Biochemist: What surface does this nanobody cover on its target, the ligase-associated DNA damage response endonuclease PdeM from the Bacteroidota/Chlorobiota group?

Structural biologist: A helix, several nearby loops and a bit of strand. All structures and outcomes here come from prediction, so real binding may differ.

Biochemist: The target sequence is MINDLPQIKIKDSTFIALPQKAFFWVEEFTLLLSDIHFGKTATFRAAGIAIPEGSTTDDLKRLSDAVELTNAKKIIFLGDLIHHRTGKTRLITEQLKNWIEKRPDKEFILITGNHDKSSDGISEIPQIKVVDELIIRNKFLLRHHPESQKGFFVICGHLHPAVRLRGTGHDSLRLACTHFSKNMAVLQAFGSFTGTSIIRPEPGDTVFMAHDGEVFSIKY

The starting nanobody, numbered sequentially rather than by an antibody scheme, is QVQLQESGGGLVQAGGSLRLSCAASAAIDDFDMVGWYRQAPGKERAAAAAALGDGSTYAADSVKGRFTISRDNAKNTVYLQMNSLKPEDTAVYYCAAMEPHSVPPDYWGQGTQVTVSS

What does Leu52Phe in CDR2 do?

Structural biologist: Computed binding goes up. The starting design has no reliable placement, whereas this candidate settles with Phe52 against the target's Phe44, Ile49, Ile51 and Phe193. A broad, flat ring probably fills that hydrophobic patch better than leucine. This becomes the parent sequence.

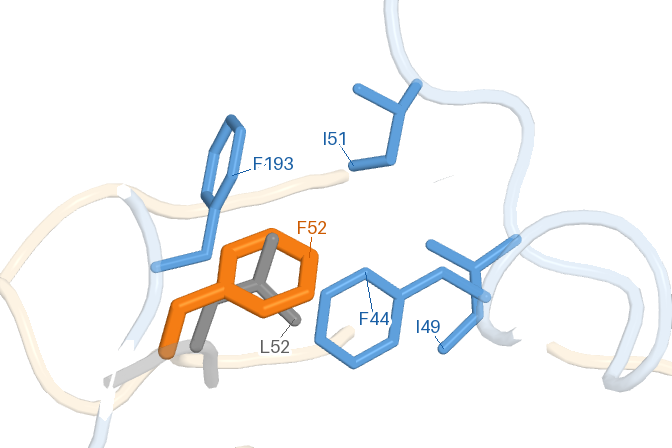
Leu52Phe, with the old side chain gray, the new one orange, and target residues Phe44, Ile49, Ile51 and Phe193 blue. Each close-up shows one of several predicted models, with close polar atoms joined by dashes; some don't hold up in repeat predictions, and the text doesn't count them.

Biochemist: And Asp32Val in CDR1?

Structural biologist: That is predicted to be deleterious. Asp32 forms a salt bridge with the target's Lys40 and a hydrogen bond to its Gly195 backbone. Valine's side chain can do neither, which may explain why the nanobody's placement becomes uncertain. Asp32 stays.

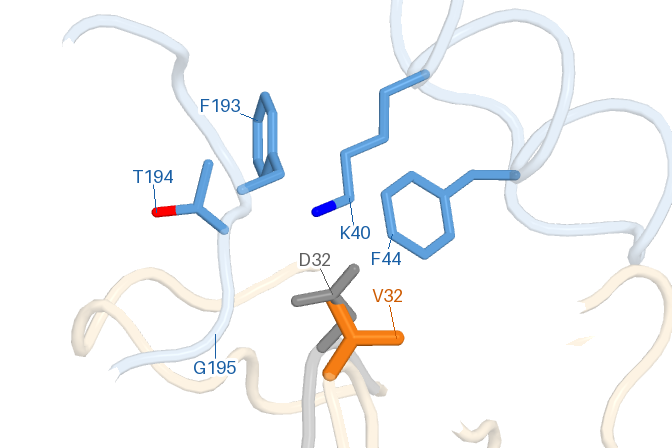
Asp32Val beside target residues Lys40, Phe44 and Gly195.

Biochemist: What about Tyr58Phe in CDR2?

Structural biologist: The prediction is neutral. Either ring rests on the target's Ile49 and Ala50, so the hydroxyl seems dispensable. The nanobody's framework Ala47 also reaches Ile49, without evident benefit, and the parent sequence keeps tyrosine.

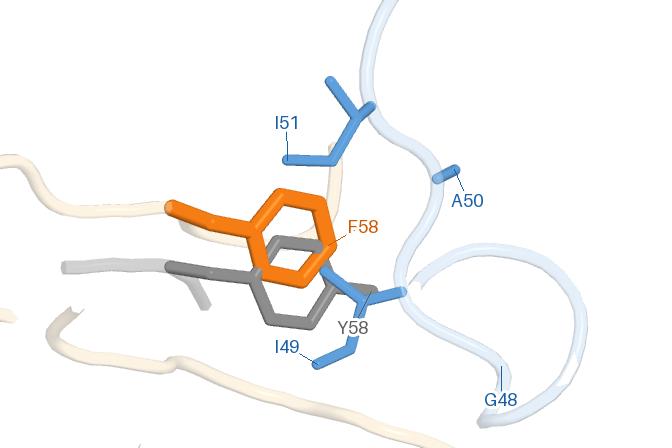
Tyr58Phe beside target residues Ile49 and Ala50.

Biochemist: Suppose Met33Phe in CDR1 comes with Gly53Ala and Asp54Asn in CDR2?

Structural biologist: Together they are predicted to be beneficial, and all are carried forward. Met33 touches target Ile49, while Phe33 also reaches Phe44, plausibly covering more hydrophobic surface. Ala53 meets target Thr194, which glycine only brushes. Asn54 stays against target Phe193 but lacks aspartate's hydrogen bond to that backbone. In CDR3, Pro100 gains target Gly195 and His101 leaves target His37. No single swap can take the credit.

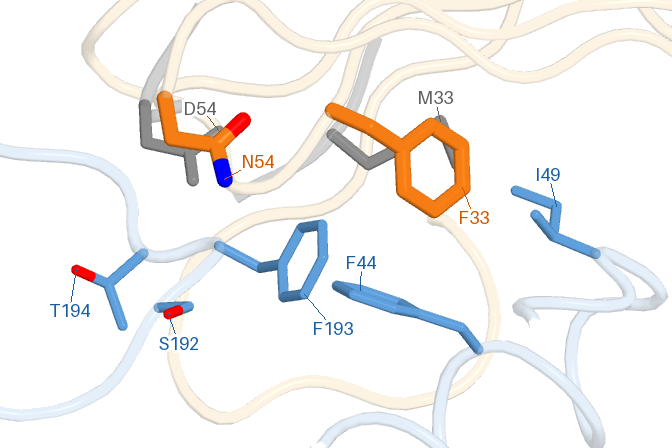
Asp54Asn and Met33Phe near target residues Phe44, Ile49 and Phe193.

Biochemist: How does Asp29Thr in CDR1 fare?

Structural biologist: Computed binding goes down, so Asp29 stays. It has a salt bridge with the target's Arg174 and a backbone-to-backbone hydrogen bond with Thr196. Threonine still touches and hydrogen-bonds to Arg174, but loses the charge pairing and the backbone link, either of which could matter.

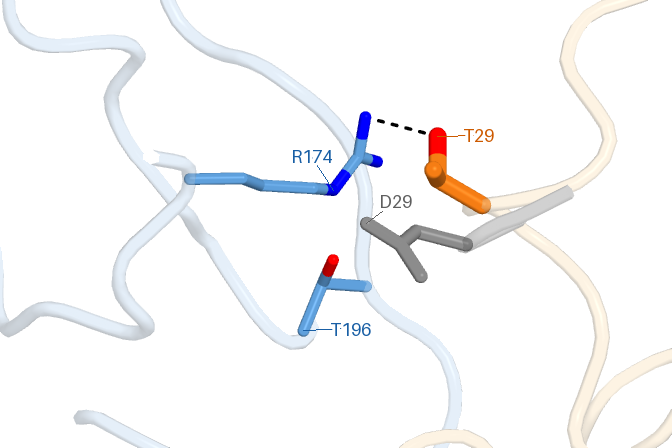
Asp29Thr with target residues Arg174 and Thr196.

Biochemist: And Ala27Pro, in the same loop?

Structural biologist: It comes out neutral in the prediction and is not kept. Both residues only graze the target's Arg174, so little seems at stake. A new hydrogen bond from the nanobody's His101 to the target's His158 backbone brings no clear gain.

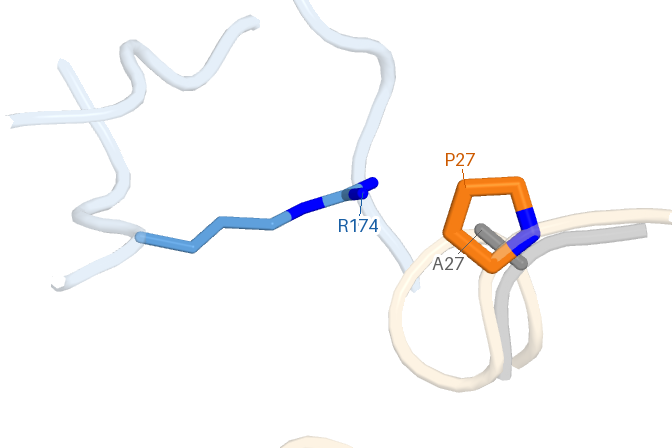
Ala27Pro near target residue Arg174.

Biochemist: What happens with Asp32Trp plus Pro105Leu in CDR3?

Structural biologist: Computed binding falls sharply, and the parent sequence stands. No dependable pose remains. Pro105 only skims the target's Ala47, whereas Asp32 engages its Lys40, Phe44 and Gly195. Given the valine result, I suspect the bulky, uncharged tryptophan, though the swaps are not separated.

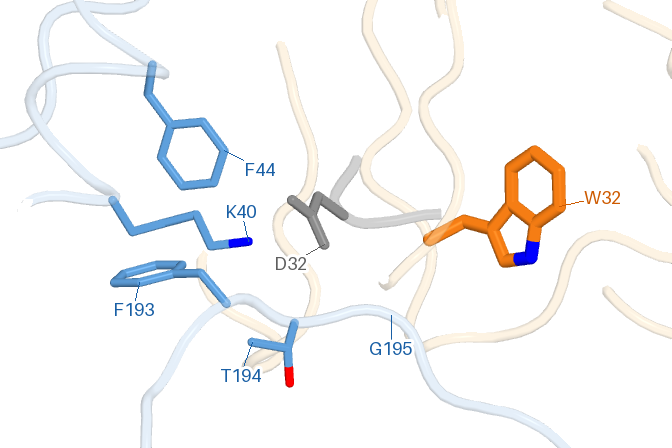
Asp32Trp laid onto the parent sequence's pose, near target residues Lys40, Phe44 and Gly195.

Biochemist: What does Tyr58Trp do?

Structural biologist: This swap is predicted to be beneficial and joins the parent sequence. Like tyrosine, tryptophan lies on the target's Ile49 and Ala50, but here it also reaches Ile51 and hydrogen-bonds to the Ala50 backbone. Its larger ring and indole NH probably offer what neither tyrosine nor phenylalanine supplies. The nanobody's own Ala50 also meets target Ile49.

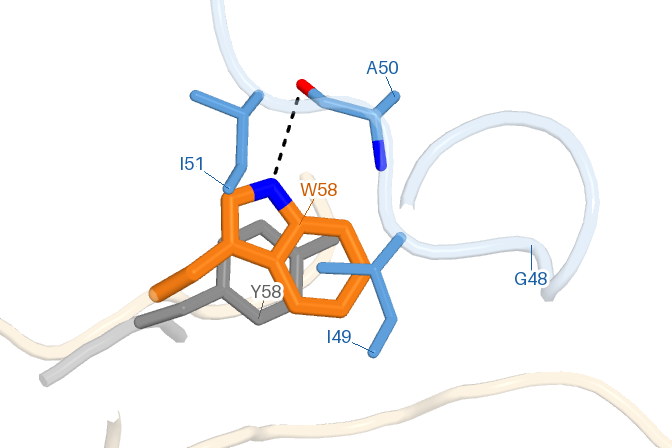
Tyr58Trp against target residues Ile49, Ala50 and Ile51.

Biochemist: How about Asp32Glu, Phe33Val and Phe52Leu together?

Structural biologist: The combination is predicted to be strongly deleterious and is dropped. Glu32 keeps the salt bridge to target Lys40 but loses the Gly195 hydrogen bond. Val33 still touches target Phe44 and Ile49, while Leu52 retains only Phe193. The nanobody's Asp29, Pro100 and Val103 lose contacts too, although Asn54 gains a bond to the target's Ser192 backbone. Thinner hydrophobic packing and an overlong acid could both contribute.

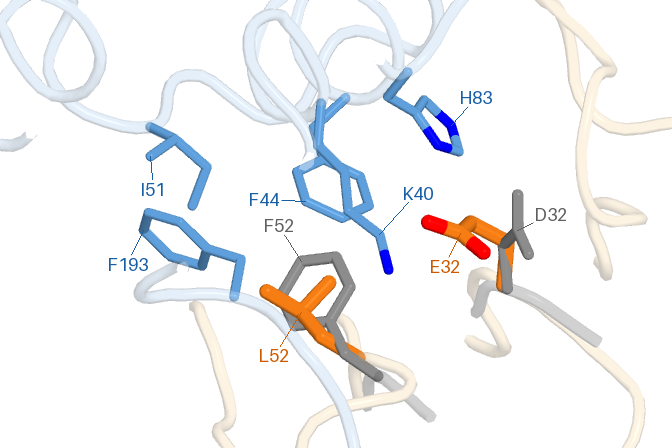
Asp32Glu and Phe52Leu, with the old binder laid onto the new pose, near target residues Lys40, Phe44, Ile51 and Phe193.

Biochemist: And Pro104Glu in CDR3?

Structural biologist: Computed binding goes up, and Glu104 is carried forward. Neither residue has a lasting contact with the target, so direct interactions do not explain it. Removing proline may let the loop shift: the nanobody's Ser102 backbone now bonds to target His83, and its Val103 leaves Thr43. Framework Ala47 also meets target Gly48.

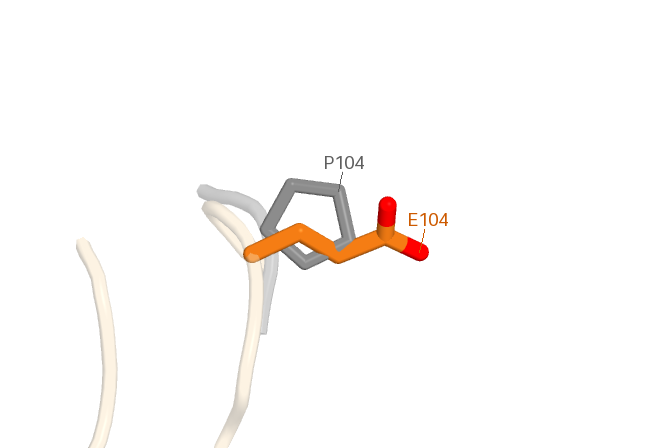
Pro104Glu, with no target residue close enough to be drawn.

Biochemist: What of Asp30Glu and Asp32Glu in CDR1, with Ala50Pro in CDR2?

Structural biologist: Predicted binding drops steeply, so none is kept. In the parent sequence, Asp30 pairs with target Arg174, Asp32 with Lys40, and Ala50 touches Ile49. The candidate has no trustworthy pose despite keeping both charges. Longer acids may fit poorly, or proline may distort the backbone, and the causes cannot be separated.

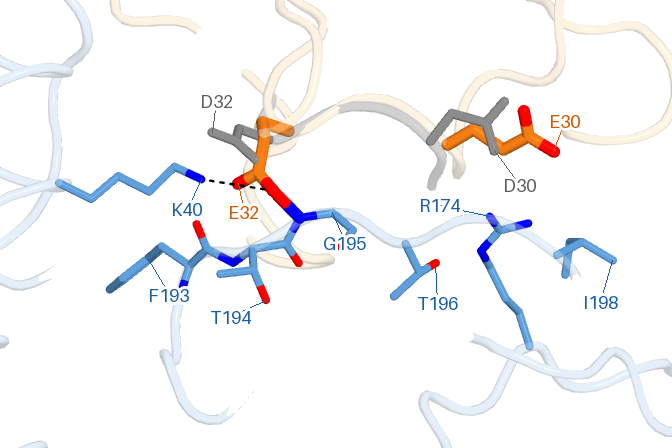
Asp32Glu and Asp30Glu near target residues Lys40, Arg174 and Gly195.

Biochemist: What about Asp29Glu with Asp106Asn in CDR3?

Structural biologist: The pair is predicted to be beneficial and enters the parent sequence. Glu29 lies against target Arg174 and keeps the backbone bond to Thr196, just as Asp29 does by this stage, neither showing a salt bridge. Position 106 makes no sustained contact either way. The nanobody's Pro105 settles against target Ala47, but the contacts do not reveal which swap helps.

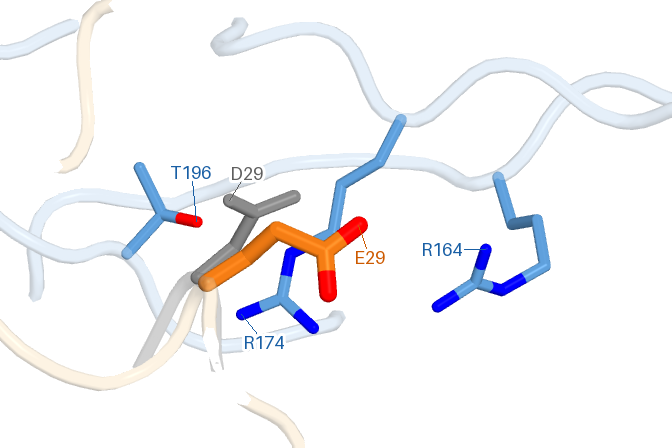
Asp29Glu with target residues Arg164, Arg174 and Thr196.

Biochemist: How does Phe52Trp do?

Structural biologist: Computed binding goes down a long way, and Phe52 stays. Tryptophan touches the same target residues, Phe44, Ile49, Ile51 and Phe193, so the contacts alone do not account for the loss. Perhaps the larger ring fits awkwardly, or its polar NH is buried without a partner.

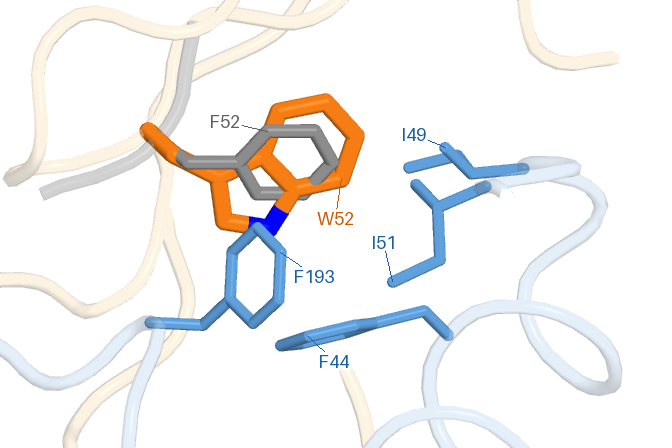
Phe52Trp among target residues Phe44, Ile49, Ile51 and Phe193.

Biochemist: And Ser102Glu in CDR3?

Structural biologist: It is predicted to be deleterious, so serine remains. Ser102 now has only marginal contact with the target's Thr43 and His83. Glu102 bonds to His83 through its backbone, which needs no glutamate side chain. The added charge finds no evident partner, though the cause is uncertain.

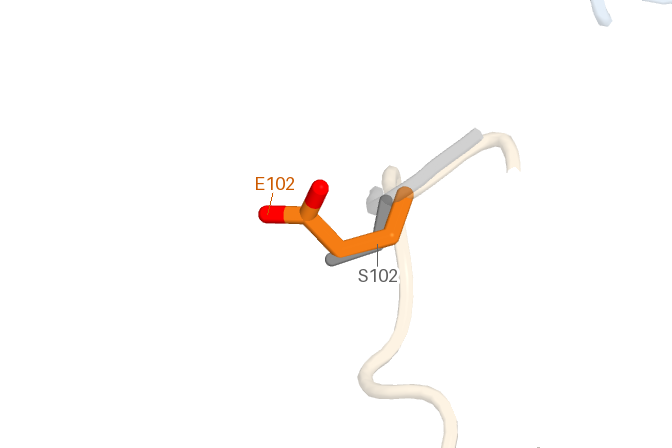
Ser102Glu, with no target residue near enough to be shown.

Biochemist: Suppose we combine Phe33Tyr, Phe52Ile and Trp58Ile?

Structural biologist: The predicted effect is heavily deleterious, leaving the parent sequence unchanged. Tyr33 keeps target Phe44 and Ile49, but Ile52 loses both, holding only Ile51 and Phe193. Ile58 still lies along the target's loop, without the hydrogen bond to its Ala50 backbone. New contacts from the nanobody's Asp32 and Ala53 to target Thr194 do not compensate. Branched side chains probably cover this surface less well than rings, though no swap is isolated.

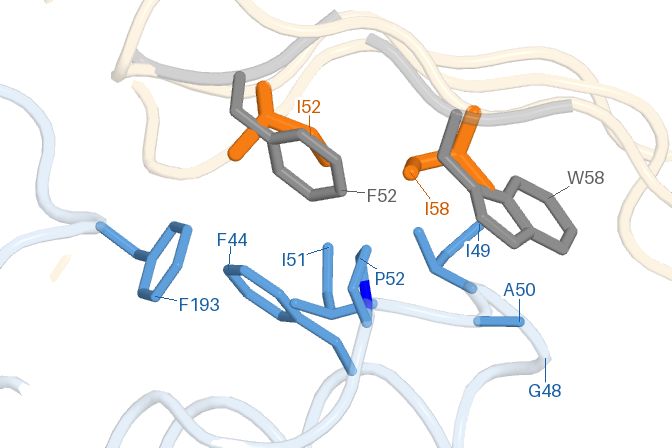
Phe52Ile and Trp58Ile near target residues Phe44, Ile49, Ala50, Ile51 and Phe193.

Biochemist: What do Glu29Leu, Asp30Ser and Pro100Glu do together?

Structural biologist: Computed binding goes down sharply, and the candidate is set aside. Leu29 still touches target Arg174 but loses the Thr196 backbone bond, and Ser30 gives up the Arg174 salt bridge. Glu100 trades proline's contact with target Gly195 for a hydrogen bond to His37, bringing its charge near the target's Asp80, where repulsion is likely. The nanobody's Asp32 also loses its Gly195 bond, and His101 its packing against His158. The blame may be shared.

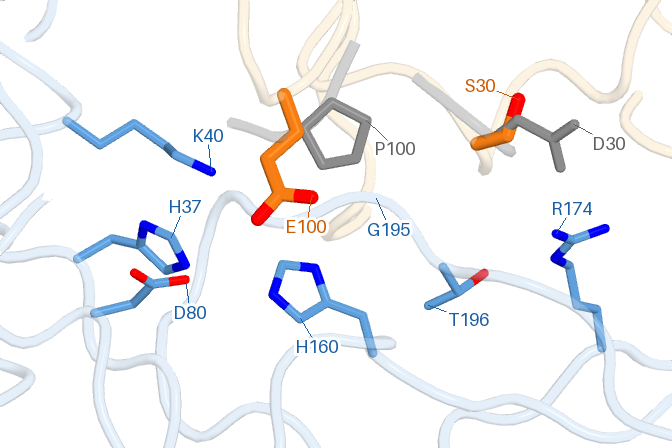
Pro100Glu and Asp30Ser near target residues His37, Asp80, Arg174 and Gly195.

Biochemist: Which design comes out best overall?

Structural biologist: The one carrying Asp29Glu, Met33Phe, Leu52Phe, Gly53Ala, Asp54Asn, Tyr58Trp, Pro104Glu and Asp106Asn. Its predicted binding is far better than at the start, although the modelled interface is only moderately certain.

Its sequence is QVQLQESGGGLVQAGGSLRLSCAASAAIEDFDFVGWYRQAPGKERAAAAAAFANGSTWAADSVKGRFTISRDNAKNTVYLQMNSLKPEDTAVYYCAAMEPHSVEPNYWGQGTQVTVSS

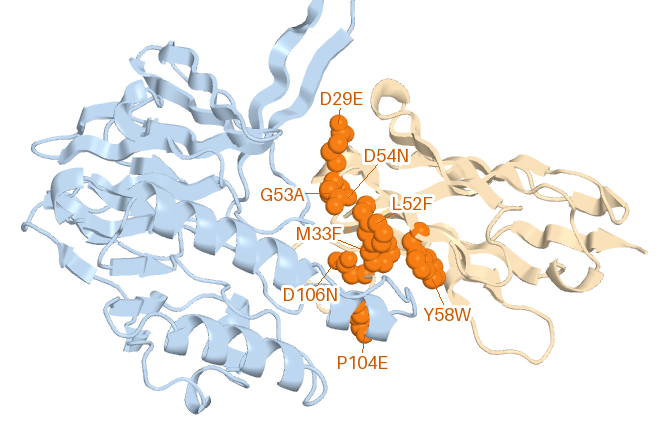
The final complex, with the target pale blue, the binder pale orange and side chains that differ from the start as orange spheres.

Biochemist: So what does this target want from a binder?

Structural biologist: The predictions favor aromatic rings over its hydrophobic patch of Phe44, Ile49, Ile51 and Phe193. That means phenylalanine at nanobody position 52, probably another at 33, and tryptophan at 58, where it can hydrogen-bond to the target's Ala50 backbone.

Beside that patch they favor acids: Asp32 for the target's Lys40 and Gly195 backbone, and, less certainly, Asp30 and Glu29 by its Arg174. CDR3 extends the interface, with Met98 against target Thr43 and Phe44, and His101 bonded to target Asp80 and His158. Glutamate is preferred to proline at 104, apparently indirectly.

They argue against leucine or tryptophan at 52, threonine at 29, glutamate at 102, and replacing Asp32, particularly with a hydrophobic residue. Shrinking the aromatic side chains or putting an acid near the target's Asp80 also looks unfavorable, although that evidence comes mostly from combined swaps.